The starting design was a nanobody against a 4a-hydroxytetrahydrobiopterin dehydratase from Pseudomonadota. All structures and changes in binding described here came from computation, with nothing measured.

Target: METESDIGSLLNFLIIGPTVMVTYFATSASLGTTREKNERGASAMSEEKERKRERVYSEEEILSKLQAELPHWRYENGWIRRKYKTHGWKSTLMVINTVGHLAEAAWHHPDLKASYAWVEVLLVNHAAKGVTDKDFELARKIEEVVQWQPGTAGGALEGTPNADQRFAYLKYDG

Starting nanobody, numbered sequentially rather than by an antibody scheme: DVQLQASGGGSVQAGGSLRLSCVASQNLFDNAVMGWYRQVPGSQRERVALISGESIVYAGSVEGRFTISRDNAKNSIYLQMNNLKPEDSAVYYCRAMDGGDYWGQGTQVTVSS

Folding the sequences together gives this model.
């Protein structure tokens, strides 16, 4: 019978002279038991998730993660970076657009450098001023998508006929 | 079983050169980030150089004077130290990180004025 519409955030207005400032307060009242923090509300989970997304990795940690997860990426001048070689301008633009789509969907945007037959993707978290989980998560997705080679997996998709120069797409890493 | 063996330390006059070597077991060499650290008595170990694939990192105090390199056939990394200064005197350690954390025994480098 009764239906409740719950309240999430509170908006507060602070008026100073002719200026109105809108201040958001996300009140999270954790009425926890003695149980583990992993069983607490979505607010506690959101704060932990935020901290992990913004943790800046040391150079040792960056190199270890690249070695383990992204061996074709490298760390240089504060950025993690990956160069994709292509067979020409059309393929270069396809990679740029693919990376652009993934970046927009992730709401995390790399720097891109490109020439006739290559694209370089550069990732850093500008707000955190370092390399964070956001950079690694997007880098993993970019690598997965750009390096996808269905023709080597034994399924129904034959993949690009790379031996024919008219159709060659990427210069895949071996 | 010793997984990392460092060598090449010694005494030189300021301005001199030394080359450190570190040999790792095959499995560790293939899978680890490797590098060099140094320690003076009373201080924490400080990073000198790291190498992983084509990624190289140097401490600012040694950049331009030291060069880290690797030889895959010998499962080794090297630290070429040029234009040595008295403040470079330390025990130098080889380190490998593959999820675990491994340290060599250390080799003394002494640079006299």

The nanobody sat against a target helix and a neighbouring strand. Its Arg47 formed salt bridges with target Glu59 and Glu60, while Tyr37 hydrogen-bonded to Glu60 and Met97 lay against it. Binder Val33, Leu50 and Ser52 surrounded target Leu63, and Ser55 and Val57 met Tyr75 on the strand. Binder Asp30 and Ser52 hydrogen-bonded to target Gln67.

## Variant 1: S52A

Ser52 in CDR2 rested on target Leu63 and hydrogen-bonded to Gln67. With alanine there, the design ranked far higher and became the incumbent. Ala52 kept the Leu63 contact without the hydrogen bond, suggesting that a methyl suited this greasy spot better than a hydroxyl, which is costly to bury.

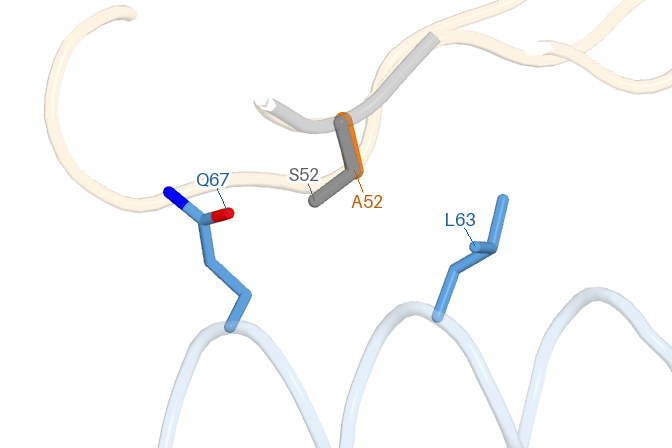
S52A beside Leu63 and Gln67, with the old side chain gray, the new one orange and target residues blue. Throughout, dashed lines are the polar contacts of just the one model drawn; some don't hold up in repeat predictions, and the text doesn't count them.

## Variant 2: N31Q and V57Y

Asn31 in CDR1 grazed target Gln67, and Val57 in CDR2 lay against Glu59 and Tyr75. The variant was far inferior by the score. No reliable pose emerged. Tyrosine may have crowded the space valine filled, but neither mutation was tested alone.

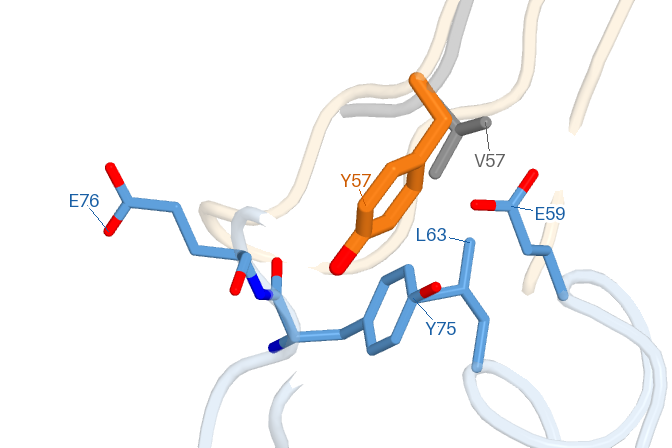
V57Y overlaid on the earlier pose, near target Glu59, Leu63 and Tyr75.

## Variant 3: A32P and V33P

In CDR1, Ala32 brushed target Gln67, while Val33 contacted Leu63 and Ser64. Predicted binding was much weaker. The nanobody could not be placed confidently, perhaps because consecutive prolines distorted the loop.

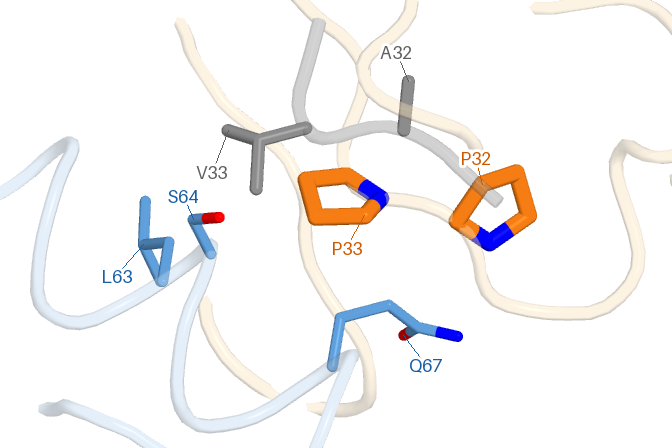
A32P and V33P near target Leu63, Ser64 and Gln67.

## Variant 4: V33F and R95F

Val33 sat on target Leu63 and Ser64, and Arg95 in CDR3 only just reached Glu60. These mutations were predicted to destabilize the complex greatly. The pose was uncertain, and two new rings may have been too bulky against the helix.

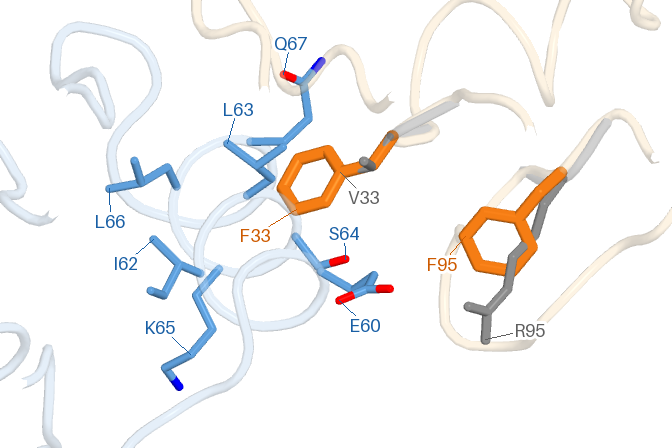
V33F and R95F overlaid on the earlier pose, facing target Glu60, Leu63 and Ser64.

## Variant 5: F29S and N31R

Phe29 in CDR1 had no consistent target contact, and Asn31 skimmed target Gln67. The modelled interface improved, making this the incumbent. Arg31 lay along Gln67 and hydrogen-bonded to the backbone of Gln67 and Ala68, while binder Ala52 also gained contact with Gln67. Arginine suits exposed carbonyls at a helix end, which could explain the gain. Ser29 made no steady contact, though an indirect contribution remained possible.

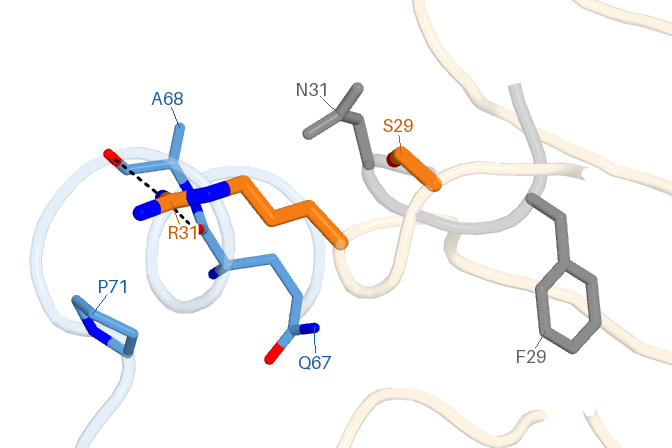
F29S and N31R, shown with target Gln67, Ala68 and Pro71.

## Variant 6: D30Y

Asp30 in CDR1 hydrogen-bonded to target Gln67 through its own backbone. Predicted binding was essentially unchanged, and the incumbent stayed. Tyr30 barely reached Gln67, so neither the aspartate nor that bond appeared essential.

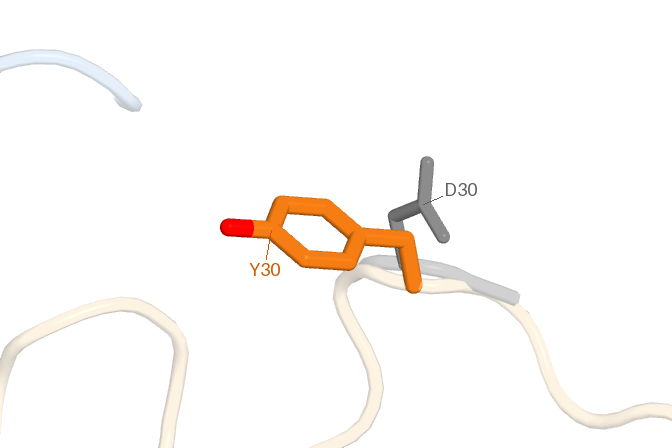
D30Y, with no target residue close enough to draw.

## Variant 7: D30Y and A52S

Asp30 had its backbone bond to target Gln67, and Ala52 touched Leu63 and Gln67. This pair ranked lower. Tyr30 had no steady contact, and Ser52 kept only Leu63. Elsewhere, binder Arg31 reached Pro71 and Arg95 formed a salt bridge with Glu60, while Arg47 lost its packing against Glu59. Since D30Y alone was neutral, the serine was the likely cause, consistent with variant 1.

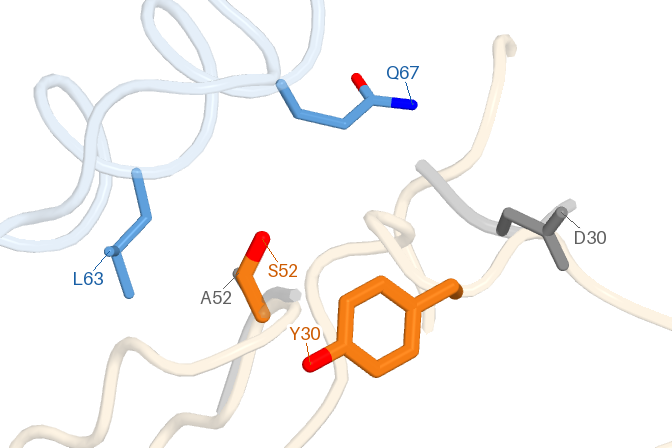
D30Y and A52S, shown with target Leu63 and Gln67.

## Variant 8: L50V and A52G

Leu50 in CDR2 spanned target Glu59, Glu60 and Leu63, while Ala52 met Leu63 and Gln67. The modelled interface deteriorated sharply. Val50 no longer reached Glu59, and Gly52 hardly touched either partner. Trimming both side chains probably left the area around Leu63 underfilled.

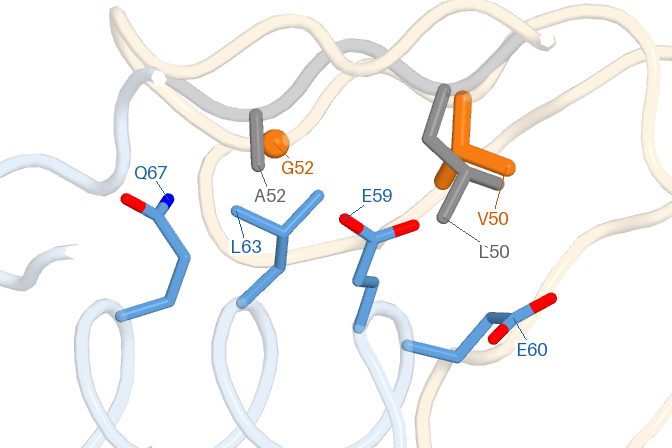
L50V and A52G facing target Glu59, Glu60, Leu63 and Gln67.

## Variant 9: R31Q and L50Y

Arg31 bonded to the backbone of target Gln67 and Ala68, and Leu50 covered Glu59, Glu60 and Leu63. The variant ranked far below the incumbent. With no dependable pose, either glutamine's shorter reach or tyrosine's bulk could have been responsible.

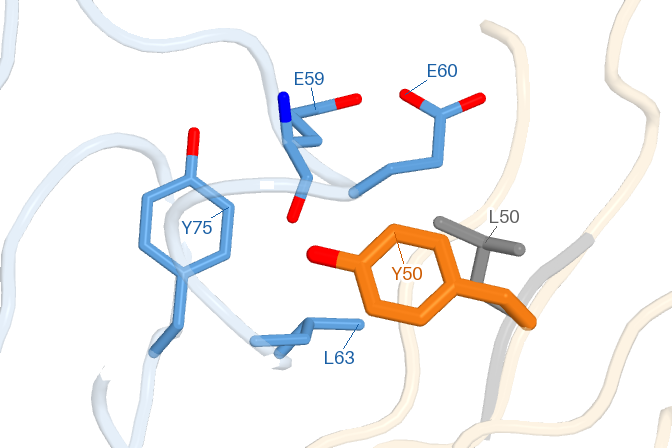
L50Y overlaid on the earlier pose, near target Glu59, Glu60, Leu63 and Tyr75.

## Variant 10: D30T and V33Y

Asp30 made its backbone bond to target Gln67, and Val33 rested on Leu63. Much weaker binding was predicted. No convincing pose was found. Position 30 had already tolerated a change, so the ring at 33 was the likelier problem.

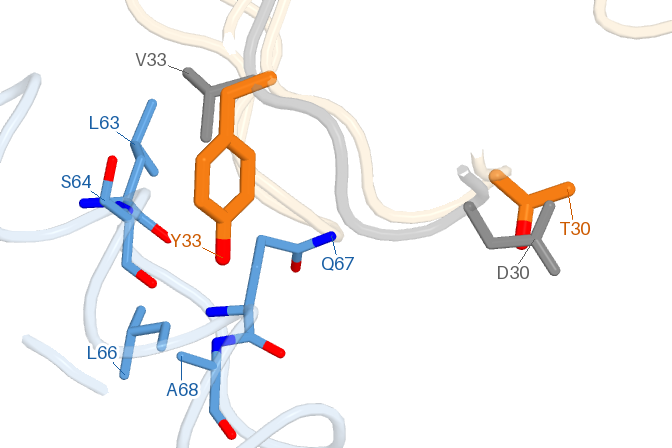
D30T and V33Y overlaid on the earlier pose, near target Leu63, Ser64 and Gln67.

## Variant 11: S55M and V57K

Ser55 in CDR2 lay against target Tyr75 and hydrogen-bonded to its backbone, while Val57 touched Tyr75 and Glu59. By the score, the variant was far inferior. Met55 contacted Leu63 instead, and Lys57 formed a salt bridge with Glu59, so both left Tyr75. Binder Leu50 also lost Leu63, and Asp30 its bond to Gln67. The new charge pair apparently could not replace the hold on the strand.

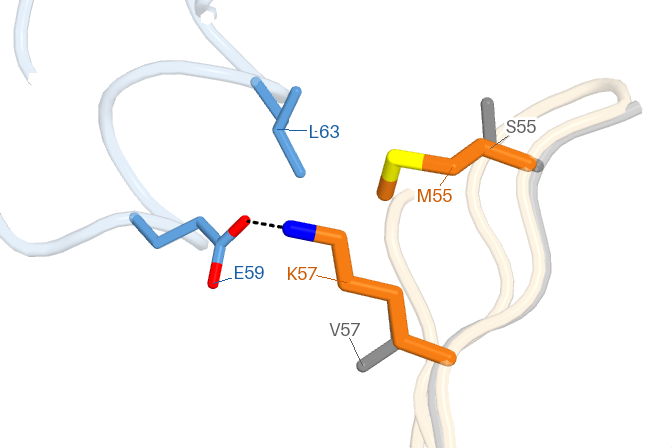
S55M and V57K near target Glu59 and Leu63, with the old binder overlaid on the new pose.

## Variant 12: R31Y and G53Q

Arg31 engaged the backbone of target Gln67 and Ala68, whereas Gly53 in CDR2 grazed Gln67. Together the mutations were predicted to destabilize the complex severely. Both new residues bonded to Gln67 through their own backbones, and Tyr31 touched Pro71. However, arginine's bonds to the target backbone and Asp30's bond disappeared, which may have outweighed those additions.

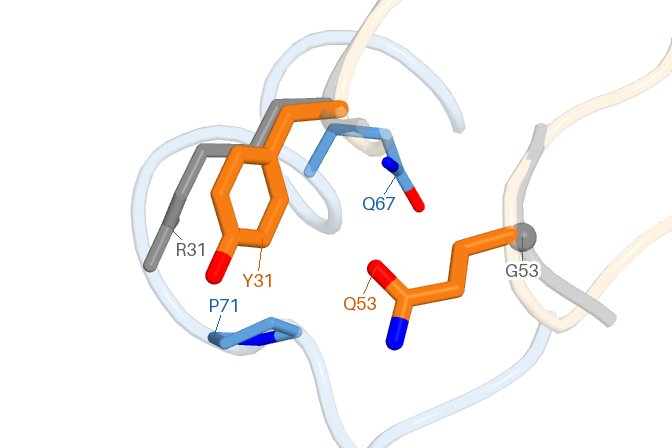
R31Y and G53Q near target Gln67 and Pro71, with the old binder overlaid on the new pose.

## Variant 13: L50F and I56L

Leu50 pressed against target Glu59, Glu60 and Leu63, while Ile56 in CDR2 brushed Tyr75. The design ranked much lower. Its placement was unreliable. As in variant 9, a ring at 50 may not have fitted, although I56L could have contributed.

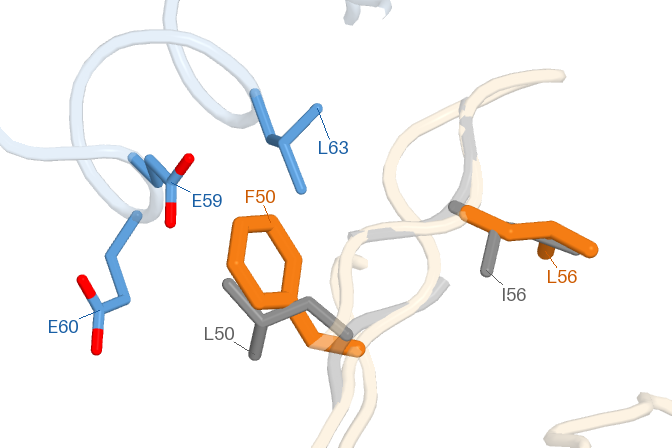
L50F and I56L overlaid on the earlier pose, with target Glu59, Glu60 and Leu63.

## Variant 14: V33Y and R95D

Val33 contacted target Leu63, and Arg95 lay at the edge of Glu60. Predicted binding weakened greatly. The pose was again unresolved with an aromatic residue at 33, and Asp95 may also have been repelled by Glu60.

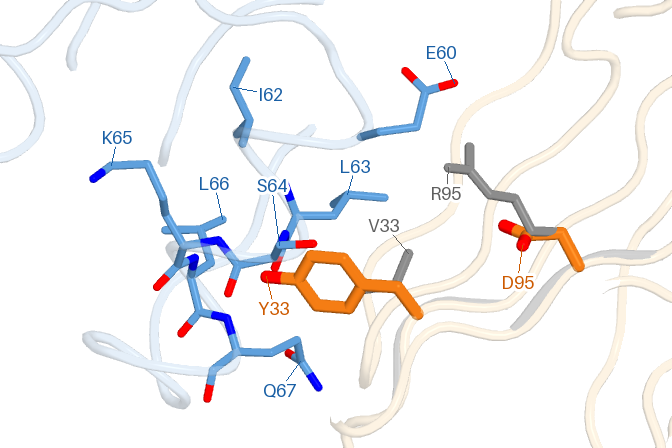
V33Y and R95D overlaid on the earlier pose, facing target Glu60, Leu63 and Ser64.

## Variant 15: G53P

Gly53 made only glancing contact with target Gln67. Proline caused the modelled interface to deteriorate. Pro53 had no steady contact, and binder Asp30 and Ala52 both lost Gln67, though Arg31 reached Pro71 and Glu54 reached Arg74. The turn may have needed backbone angles that proline cannot adopt.

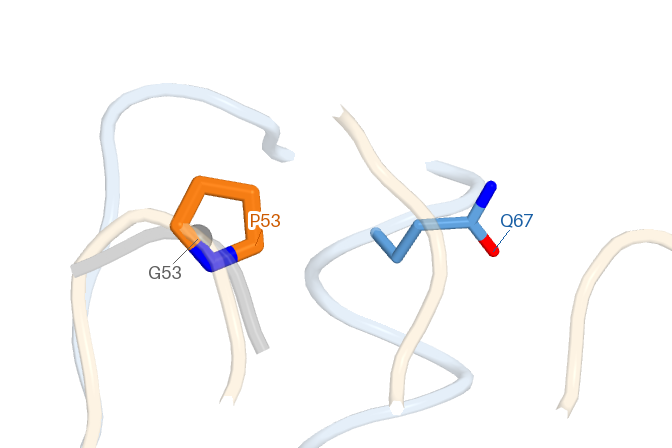
G53P beside target Gln67.

## Variant 16: R31Y

Arg31 lay along target Gln67 and bonded to its backbone and that of Ala68. This single mutation ranked far lower. Tyr31 touched Gln67 and Pro71 and bonded to Gln67 through its own backbone, but lacked arginine's bonds to the target backbone. Those bonds, or the positive charge, therefore seemed important, and R31Y alone could account for variant 12.

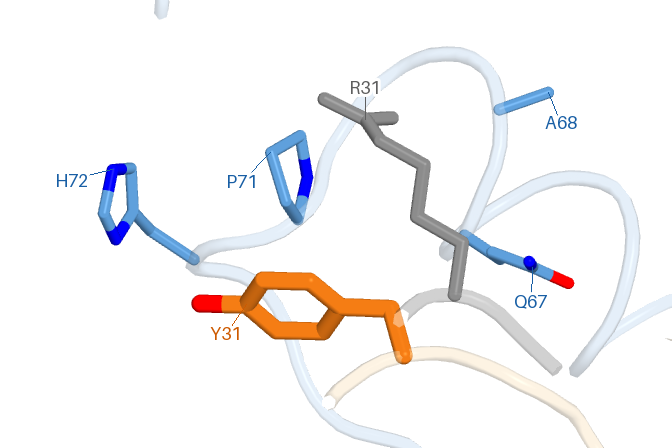
R31Y near target Gln67, Ala68 and Pro71.

## Variant 17: A32P and D98S

Ala32 scarcely touched target Gln67, and Asp98 in CDR3 had no consistent contact. The variant was superior by the score and became the incumbent. Pro32 formed a backbone hydrogen bond to Gln67 as Asp30 lost its own, and Arg31 gained contact with Pro71. Ser98 still made no steady contact. Proline may have stiffened CDR1 usefully, or removing a negative charge may have helped near an acidic helix; the two were not separated. In hindsight, variant 3 probably suffered from V33P or the proline pairing.

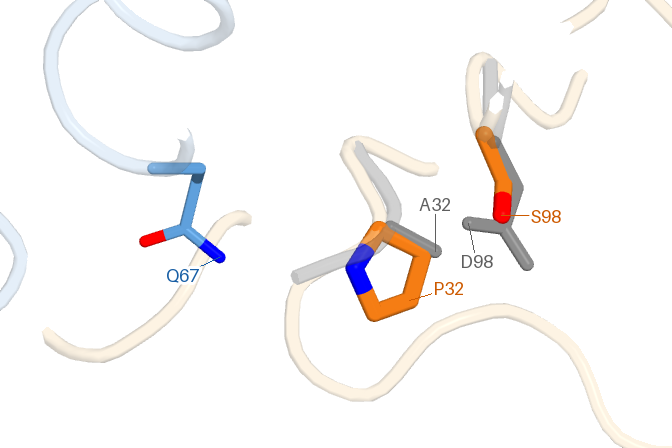
A32P and D98S, shown with target Gln67.

## What the predictions favored

The best design was variant 17, carrying F29S, N31R, A32P, S52A and D98S. It ranked far above the start, with a moderately confident predicted interface.

Final nanobody: DVQLQASGGGSVQAGGSLRLSCVASQNLSDRPVMGWYRQVPGSQRERVALIAGESIVYAGSVEGRFTISRDNAKNSIYLQMNNLKPEDSAVYYCRAMSGGDYWGQGTQVTVSS

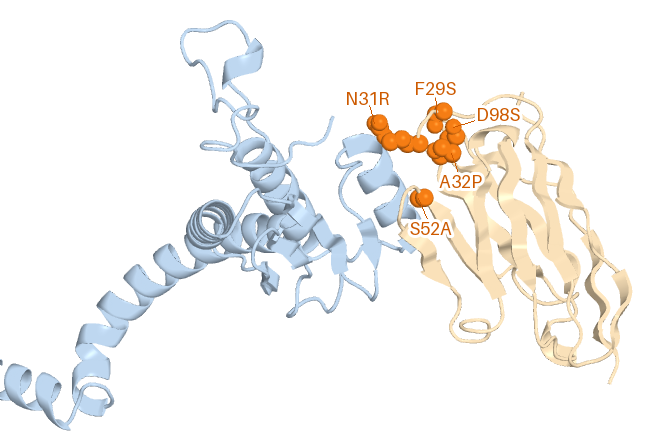
The final complex, with the target pale blue, the binder pale orange and side chains that differ from the start as orange spheres.

Around target Leu63, the predictions favored compact aliphatic side chains: binder Val33, Leu50 and Ala52. Alanine at 52 outranked serine despite offering no side-chain hydrogen bond. Near target Gln67 and Pro71, they favored Arg31 reaching the target backbone, and accepted Pro32 beside it.

On the strand, small Ser55 and Val57 held target Tyr75 in every incumbent. Binder Arg47, Tyr37 and Met97 met the acidic Glu59 and Glu60 patch with a positive charge, a hydrogen bond and packing, although these positions were never varied.

The single mutations argued against tyrosine at binder position 31 and proline at 53. With less certainty, because they came in pairs, the predictions also disfavored aromatic rings at 33, 50 or 57, proline at 33, shrinking 50 and 52 together, and long side chains at 55 and 57 that gave up Tyr75.